Designing a nanobody against a Streptomyces nucleotidyltransferase domain

How does one binder cover a surface that is partly oily, partly charged and partly bare backbone? Nonpolar side chains favor burial, while charges and peptide groups need new partners once water is displaced. That is the problem posed by this site on a nucleotidyltransferase domain-containing protein from an unclassified Streptomyces, where a strand lies among helices and loops. All the structures and binding effects described here are inferred by computation, not observed in experiments.

The target, possibly one domain of the full protein: MIRNVRIPSWLSSLLREAIFDFLGSTHCVEIFFFGSITRTAADQNGDVDILVIYEEGALKLAHAFCSHLRSLTTHPPLDVIALSRQEERETSFVAIVGAKRFWPPP

The starting binder, a nanobody of 118 residues: QVQLVQSGGGLVQAGGSLRLSCAASVRQDSIYLMGWYRQAPGKQRELVADITSDGSTNYADSGKGRFTISRDNAKNTVYLQMNRLKPEDTAVYYCHAIERNSEGSLAWGQGTQVTVSS

Numbering runs sequentially along each chain and follows no antibody scheme. The nanobody meets the target through its binding loops CDR1 and CDR3, along with some framework residues. Every mutation is in the binder, and each variant is compared with its parent, the best design up to that point.

1. What happens when N101F puts an aromatic ring into CDR3? Computed binding goes down sharply. In the parent, N101 rests against the target's R70 and hydrogen-bonds to its D79 and to the backbone of its V80, with the two main chains also bonding directly. The variant cannot be placed on the target with confidence. Phenylalanine has no side-chain donor or acceptor, so it probably cannot stand in for the amide in this polar spot.

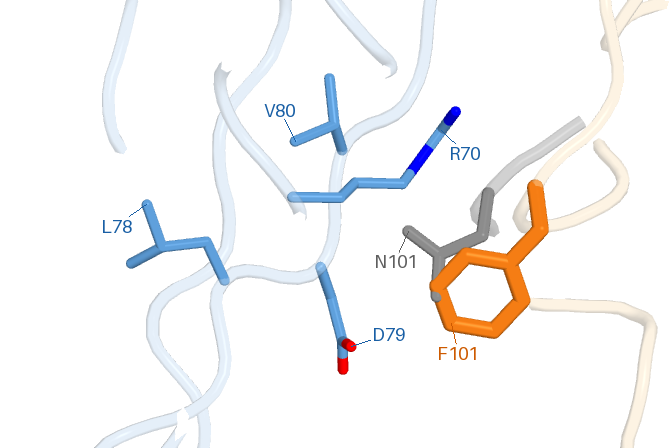
N101F beside target R70, D79 and V80, with the old side chain in gray, the new one in orange and target residues in blue. These views use one predicted model apiece and draw its polar contacts as dashes; some don't hold up in repeat predictions, and the text doesn't count them.

2. How does I98L, an exchange of isomers in CDR3, fare? The predicted effect is strongly negative. The binder's I98 lies against the target's I81 and F93, whereas the leucine variant has no reliable bound arrangement. Both side chains are hydrophobic and equal in size, but isoleucine branches one carbon nearer the backbone. The likely lesson is that shape matters here as well as oiliness.

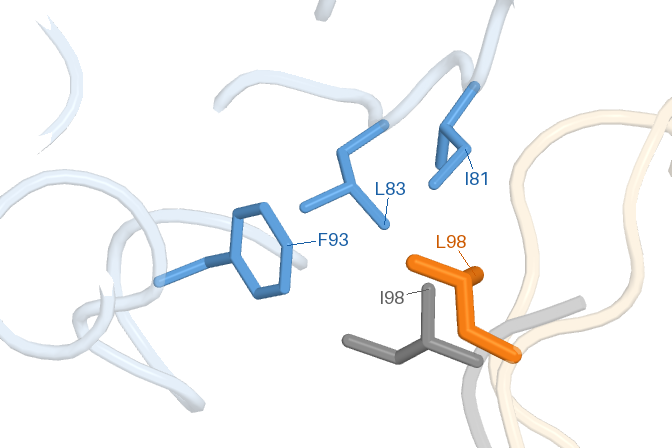
I98L with target I81, L83 and F93.

3. What comes of Y32G+S102Y+S105Y+L106I, spread over CDR1 and CDR3? Computed binding falls a long way, and the placement of the binder becomes uncertain. In the parent, Y32 covers the target's F34, I81, F93 and V97, S105 hydrogen-bonds to the backbone of target A82, and L106 leans on target E87 and T91. The binder's S102 has no lasting contact. Removing one ring, adding others and reshaping a leucine could each do harm, and this variant cannot separate them.

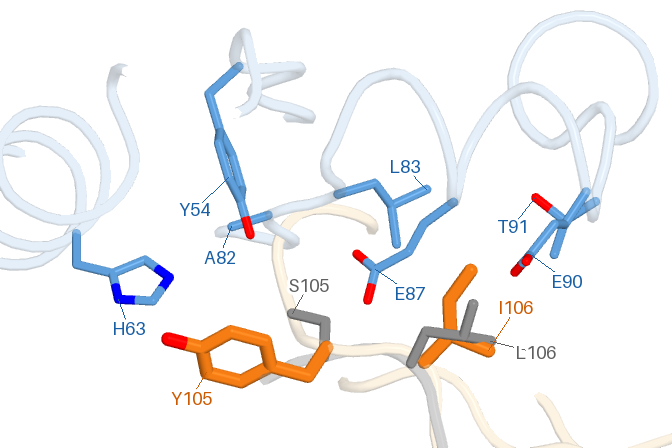
L106I and S105Y, laid onto the parent's pose, with target H63, A82, E87 and T91.

4. And S105M, alone in CDR3? The predicted effect is negative and large, with no dependable model of the complex. Serine's small hydroxyl group is well suited to reaching the backbone of the target's A82. Methionine is longer and has no hydroxyl, so the loss may reflect a missing hydrogen bond, crowding beside the strand, or both.

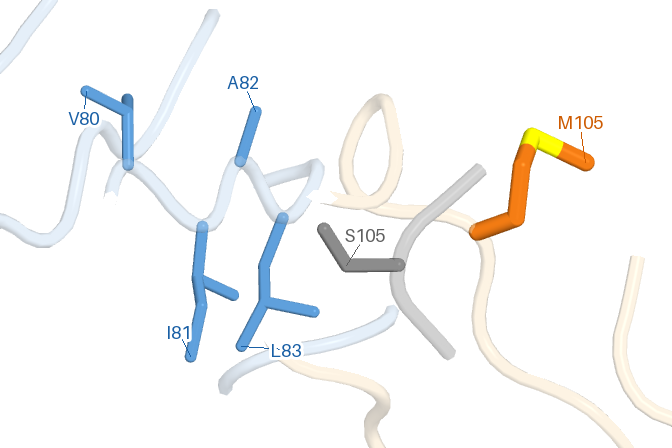
S105M with target V80, I81, A82 and L83.

5. What does E99Q do in the same loop? Computed binding goes up, and this variant becomes the parent. Glutamate and glutamine alike only graze the target's I81, and the framework residue W108 actually loses its contact with target T91, so the contacts do not explain the gain. One possibility is that removing a negative charge helps near a site containing the acidic target residues D49 and D79.

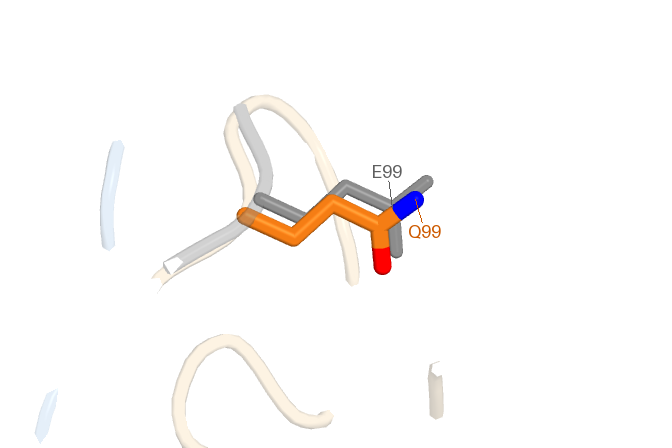
E99Q, with no target residue close enough to be drawn.

6. How does CDR3 respond to N101M? Computed binding drops steeply. M101 keeps the main-chain hydrogen bond with the target's V80, but loses asparagine's other bonds to target D79 and V80, as well as its contact with R70. A new contact between the binder's S102 and target C66 does not make up for this. With a flexible chain and a rigid ring both faring poorly, the polar amide appears to be what this position needs.

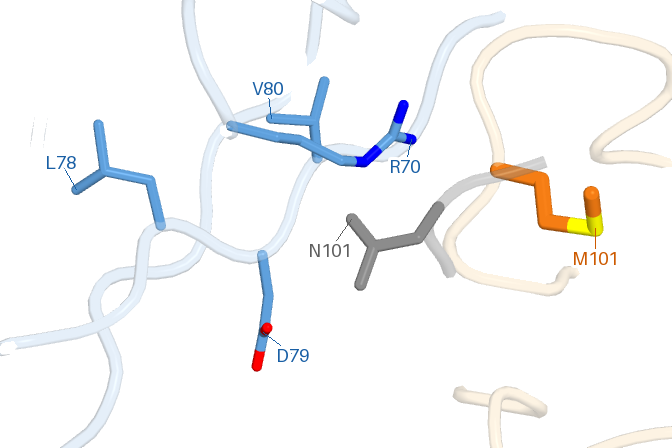
N101M with target R70, L78, D79 and V80.

7. What about E103V, further along CDR3? The predicted effect is negative. Valine sits against the target's H63, as glutamate does in the parent. Elsewhere the binder's W108 regains target T91, while its R100 no longer lies closely against target D79. A short, branched, nonpolar residue may support the loop less well than glutamate, though the local contact offers no clear explanation.

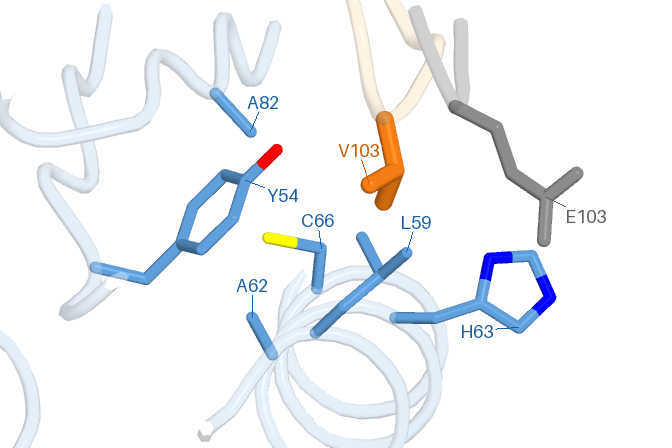
E103V with target Y54, H63, C66 and A82.

8. Where does L33I, in CDR1, take the design? Computed binding goes up, and L33I joins E99Q in the parent. Leucine only brushes the target's F93, while isoleucine brushes both F93 and I96. The earlier branch may suit the edge of this hydrophobic patch, but such light contacts make that a tentative reading.

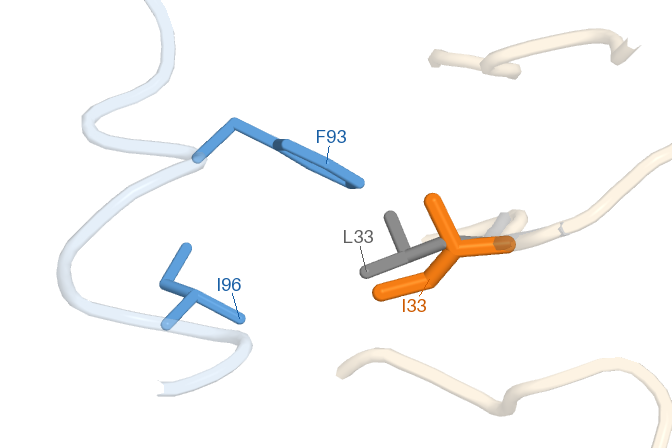
L33I with target F93 and I96.

9. What follows from Y32V+D50L+E103T+L106F, which alters all three CDRs? The predicted effect is heavily negative, and no trustworthy bound structure emerges. The parent's Y32 lies over target F34, I81 and F93, its D50 skims target I96, its E103 meets target H63, and its L106 meets target E87 and T91. Valine offers far less surface than tyrosine, and phenylalanine needs more room than leucine. Either could matter, but no single mutation can be blamed.

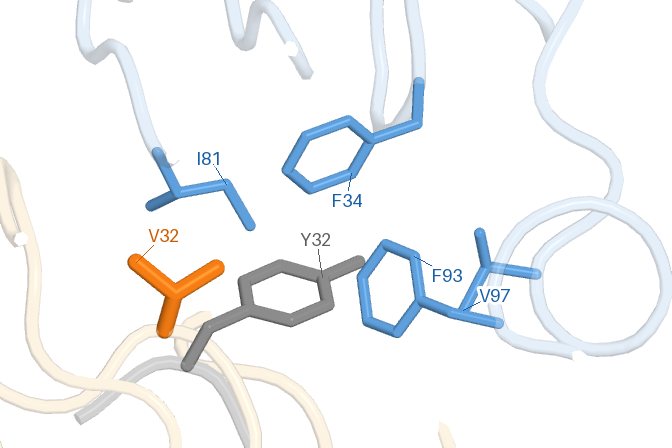
Y32V with target F34, I81, F93 and V97.

10. What is the effect of G104S in CDR3? Computed binding is essentially unchanged, and the parent stays as it is. Neither glycine nor serine makes a sustained contact with the target. The loop apparently has room for a small side chain here and does not depend on glycine's unusual flexibility.

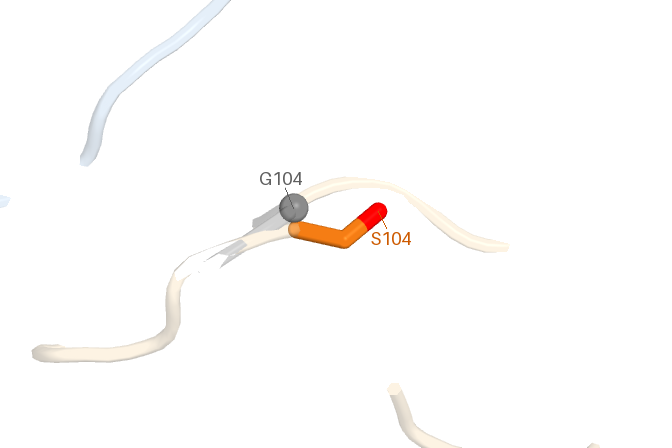
G104S, with no target residue near enough to be drawn.

11. How does S105F play out in CDR3? Computed binding goes far down, leaving the binder without a well-defined position. Phenylalanine cannot supply the hydroxyl that serine offers to the backbone of the target's A82, and it is much bulkier. Together with S105M, this suggests a place for a small polar side chain.

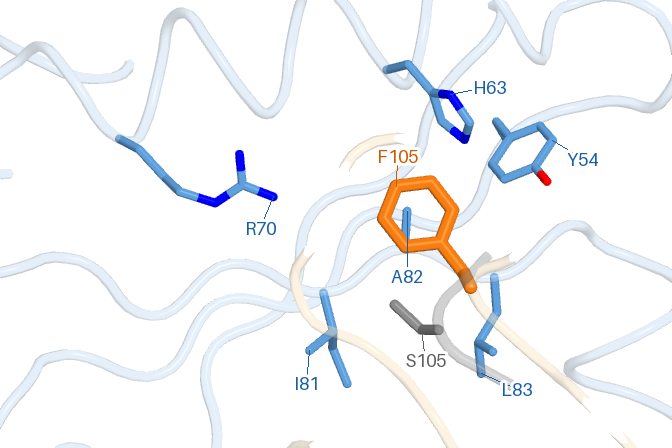
S105F with target H63, I81, A82 and L83.

12. What do we get from Q28M+D50A+T57P+G104S, spread across the CDRs? The predicted effect is positive, and all four mutations enter the parent. The binder's D50 gives up its faint touch on target I96, and none of the new side chains holds a contact with the target, so direct contacts do not account for the gain. Losing another negative charge, or stiffening CDR2 with proline, might help. G104S alone is neutral, but the credit can only go to the set.

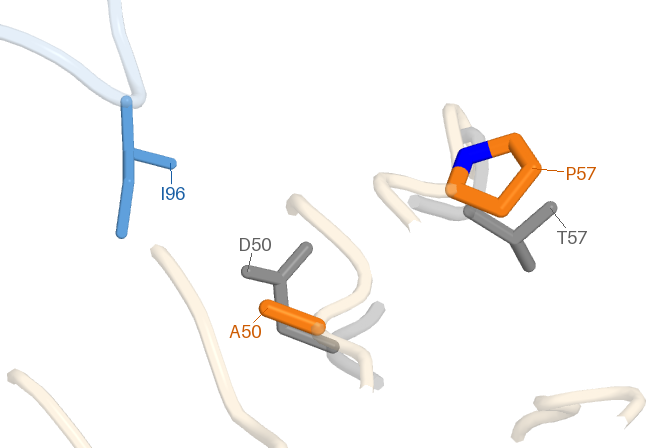
D50A and T57P with target I96.

13. How does Y32S+I98H+N101T+E103D, in CDR1 and CDR3, compare? Computed binding goes down by a wide margin, and the complex cannot be modelled with confidence. The binder's Y32 and I98, which share the target's I81 and F93, give way to a small hydroxyl and a polar ring. Threonine replaces the amide that bonds to target D79 and V80, and aspartate shortens the residue whose backbone bonds to target H63. Poorer cover of the hydrophobic patch is a plausible cause, though the effects are entangled.

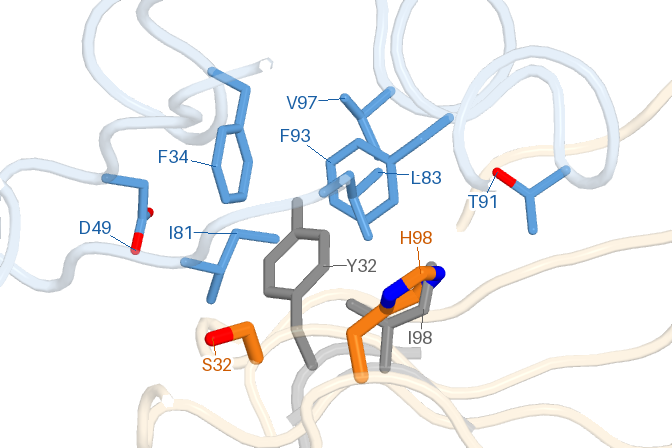
Y32S and I98H with target F34, I81, F93 and V97.

14. What does L106N do late in CDR3? Its predicted effect is strongly negative. Leucine rests against the target's E87 and T91, while asparagine keeps E87 and trades T91 for L83. The binder's H96 picks up target T91 and its I98 reaches target L83, but its Y32 leaves target V97, its R100 leaves target I81, and its N101 now bonds to target D79 through the backbone instead. Leucine's nonpolar bulk probably helps seat the whole loop.

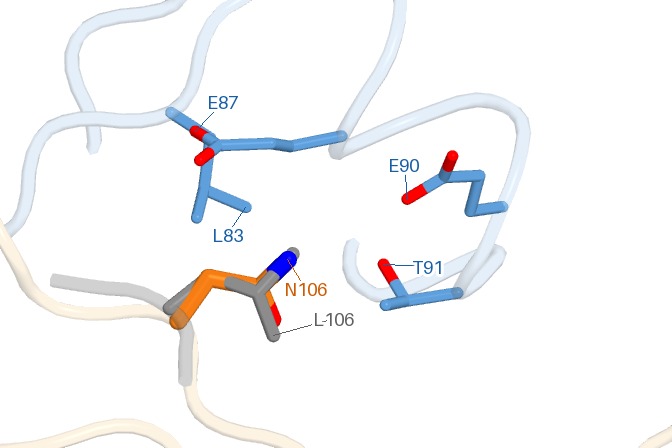
L106N with target L83, E87, E90 and T91.

15. What if I33L+Q99E+E103L+S104G restores three starting residues and adds a leucine to CDR3? Computed binding falls sharply. The binder's L33 meets target F93 and I96, its L103 lies against target H63 and C66, and its G104 and S102 form main-chain bonds with target A82. Its E99 still only grazes target I81. However, the binder's R100 loses its salt bridges to target D49 and D79. Those charge pairs may be worth more than the added contacts, although the variant also undoes two earlier gains.

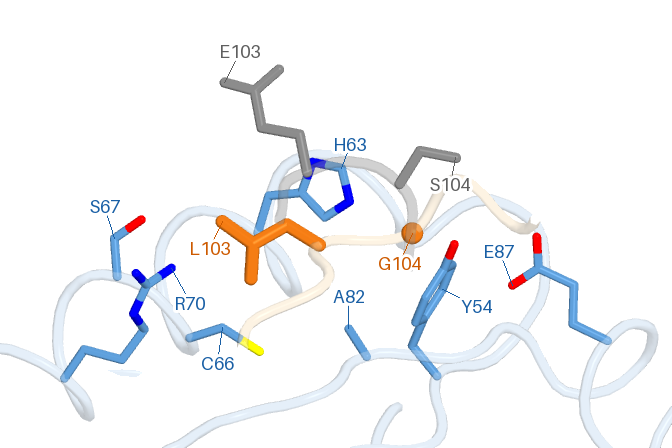
E103L and S104G with target H63, C66 and A82.

16. How does N58Y fare in CDR2? The predicted effect is negative. Asparagine lies against the target's I96, whereas the larger tyrosine only skims it, and the binder's R100 loses its salt bridge to target D79. The ring may fit this edge poorly and nudge the binder enough to disturb the charge pair.

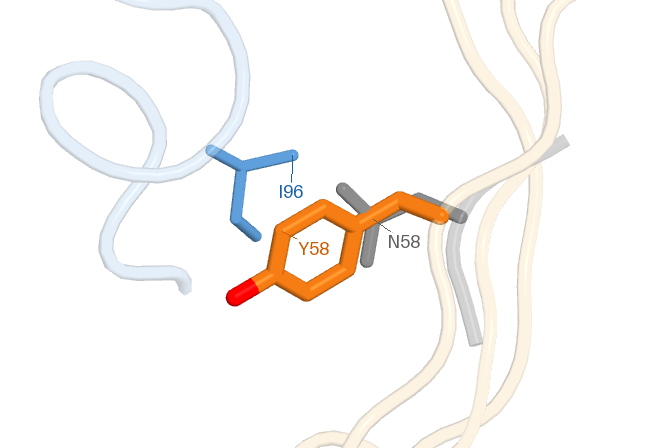
N58Y with target I96.

17. What is the result of Y32I in CDR1? Computed binding goes down substantially. Isoleucine keeps the target's F34 and F93 but no longer reaches its I81 or V97. New contacts from the binder's I33 to target I96, and from its I98 to target L83, do not compensate. This mutation isolates position 32, and it suggests that the patch needs the breadth and reach of tyrosine as well as a hydrophobic partner.

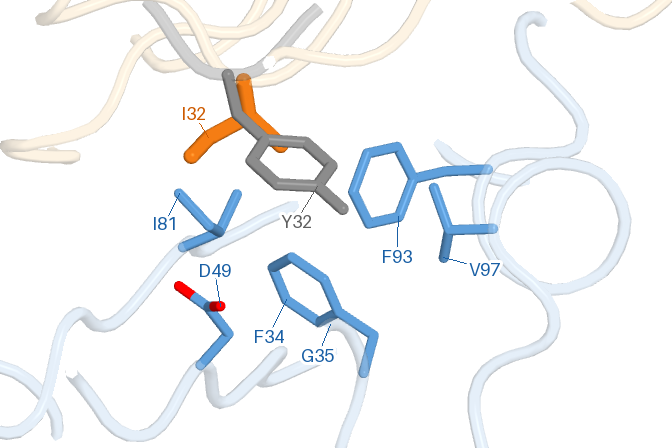
Y32I with target F34, I81, F93 and V97.

18. What happens with R100H+E103L+S105M+L106N, all in CDR3? The predicted effect is large and negative. The binder's H100 hydrogen-bonds to target D79, but arginine's salt bridges to D49 and D79 are gone, as expected for a shorter, mostly neutral side chain. L103 meets target H63 and C66, and N106 bonds to target E90 but leaves T91. M105 loses the bond to target A82, and the binder's N101 loses its bond to target D79 and its main-chain pairing with V80. Since S105M and L106N are each damaging alone, the cost of R100H remains unknown.

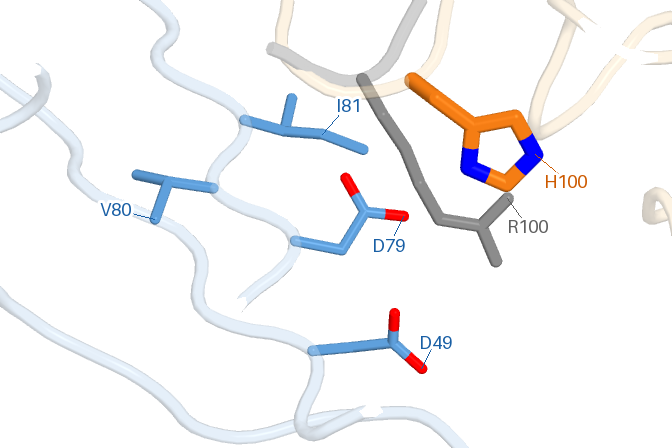
R100H with target D49, D79, V80 and I81.

The best design overall is variant 12, which carries Q28M+L33I+D50A+T57P+E99Q+G104S. Its computed binding is far above that of the starting nanobody, and its interface is predicted with confidence.

Its sequence: QVQLVQSGGGLVQAGGSLRLSCAASVRMDSIYIMGWYRQAPGKQRELVAAITSDGSPNYADSGKGRFTISRDNAKNTVYLQMNRLKPEDTAVYYCHAIQRNSESSLAWGQGTQVTVSS

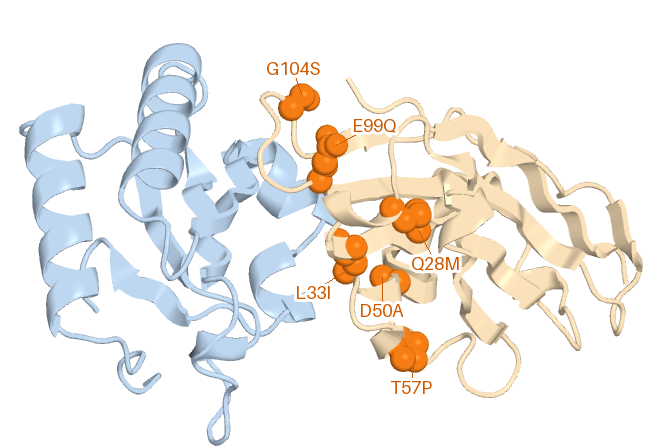
The final complex, with the target in pale blue, the binder in pale orange and the side chains that differ from the start as orange spheres.

What, then, does this target want? Over its hydrophobic patch of F34, I81, F93 and V97, the predictions favor a broad aromatic side chain at binder position 32, supported by isoleucines at 98 and 33. Along its strand they favor precise polar partners: the binder's N101 for target D79 and V80, and its small S105 for the backbone of target A82. The binder's R100 pairs with target D49 and D79, and weakening that pairing accompanies several predicted losses, although arginine is never replaced alone. Against target E87 and T91, the predictions favor leucine at binder position 106, with the framework's Y37 and W108 also meeting T91. The binder's L47 and N58 cover target I96, and its E103 is preferred to valine beside target H63.

The predictions argue against bulky nonpolar residues at binder positions 101 and 105, a smaller side chain at 32, leucine at 98, asparagine at 106 and tyrosine at 58. They favor keeping the central contacts intact and making changes at the margins, such as the neutral glutamine at 99.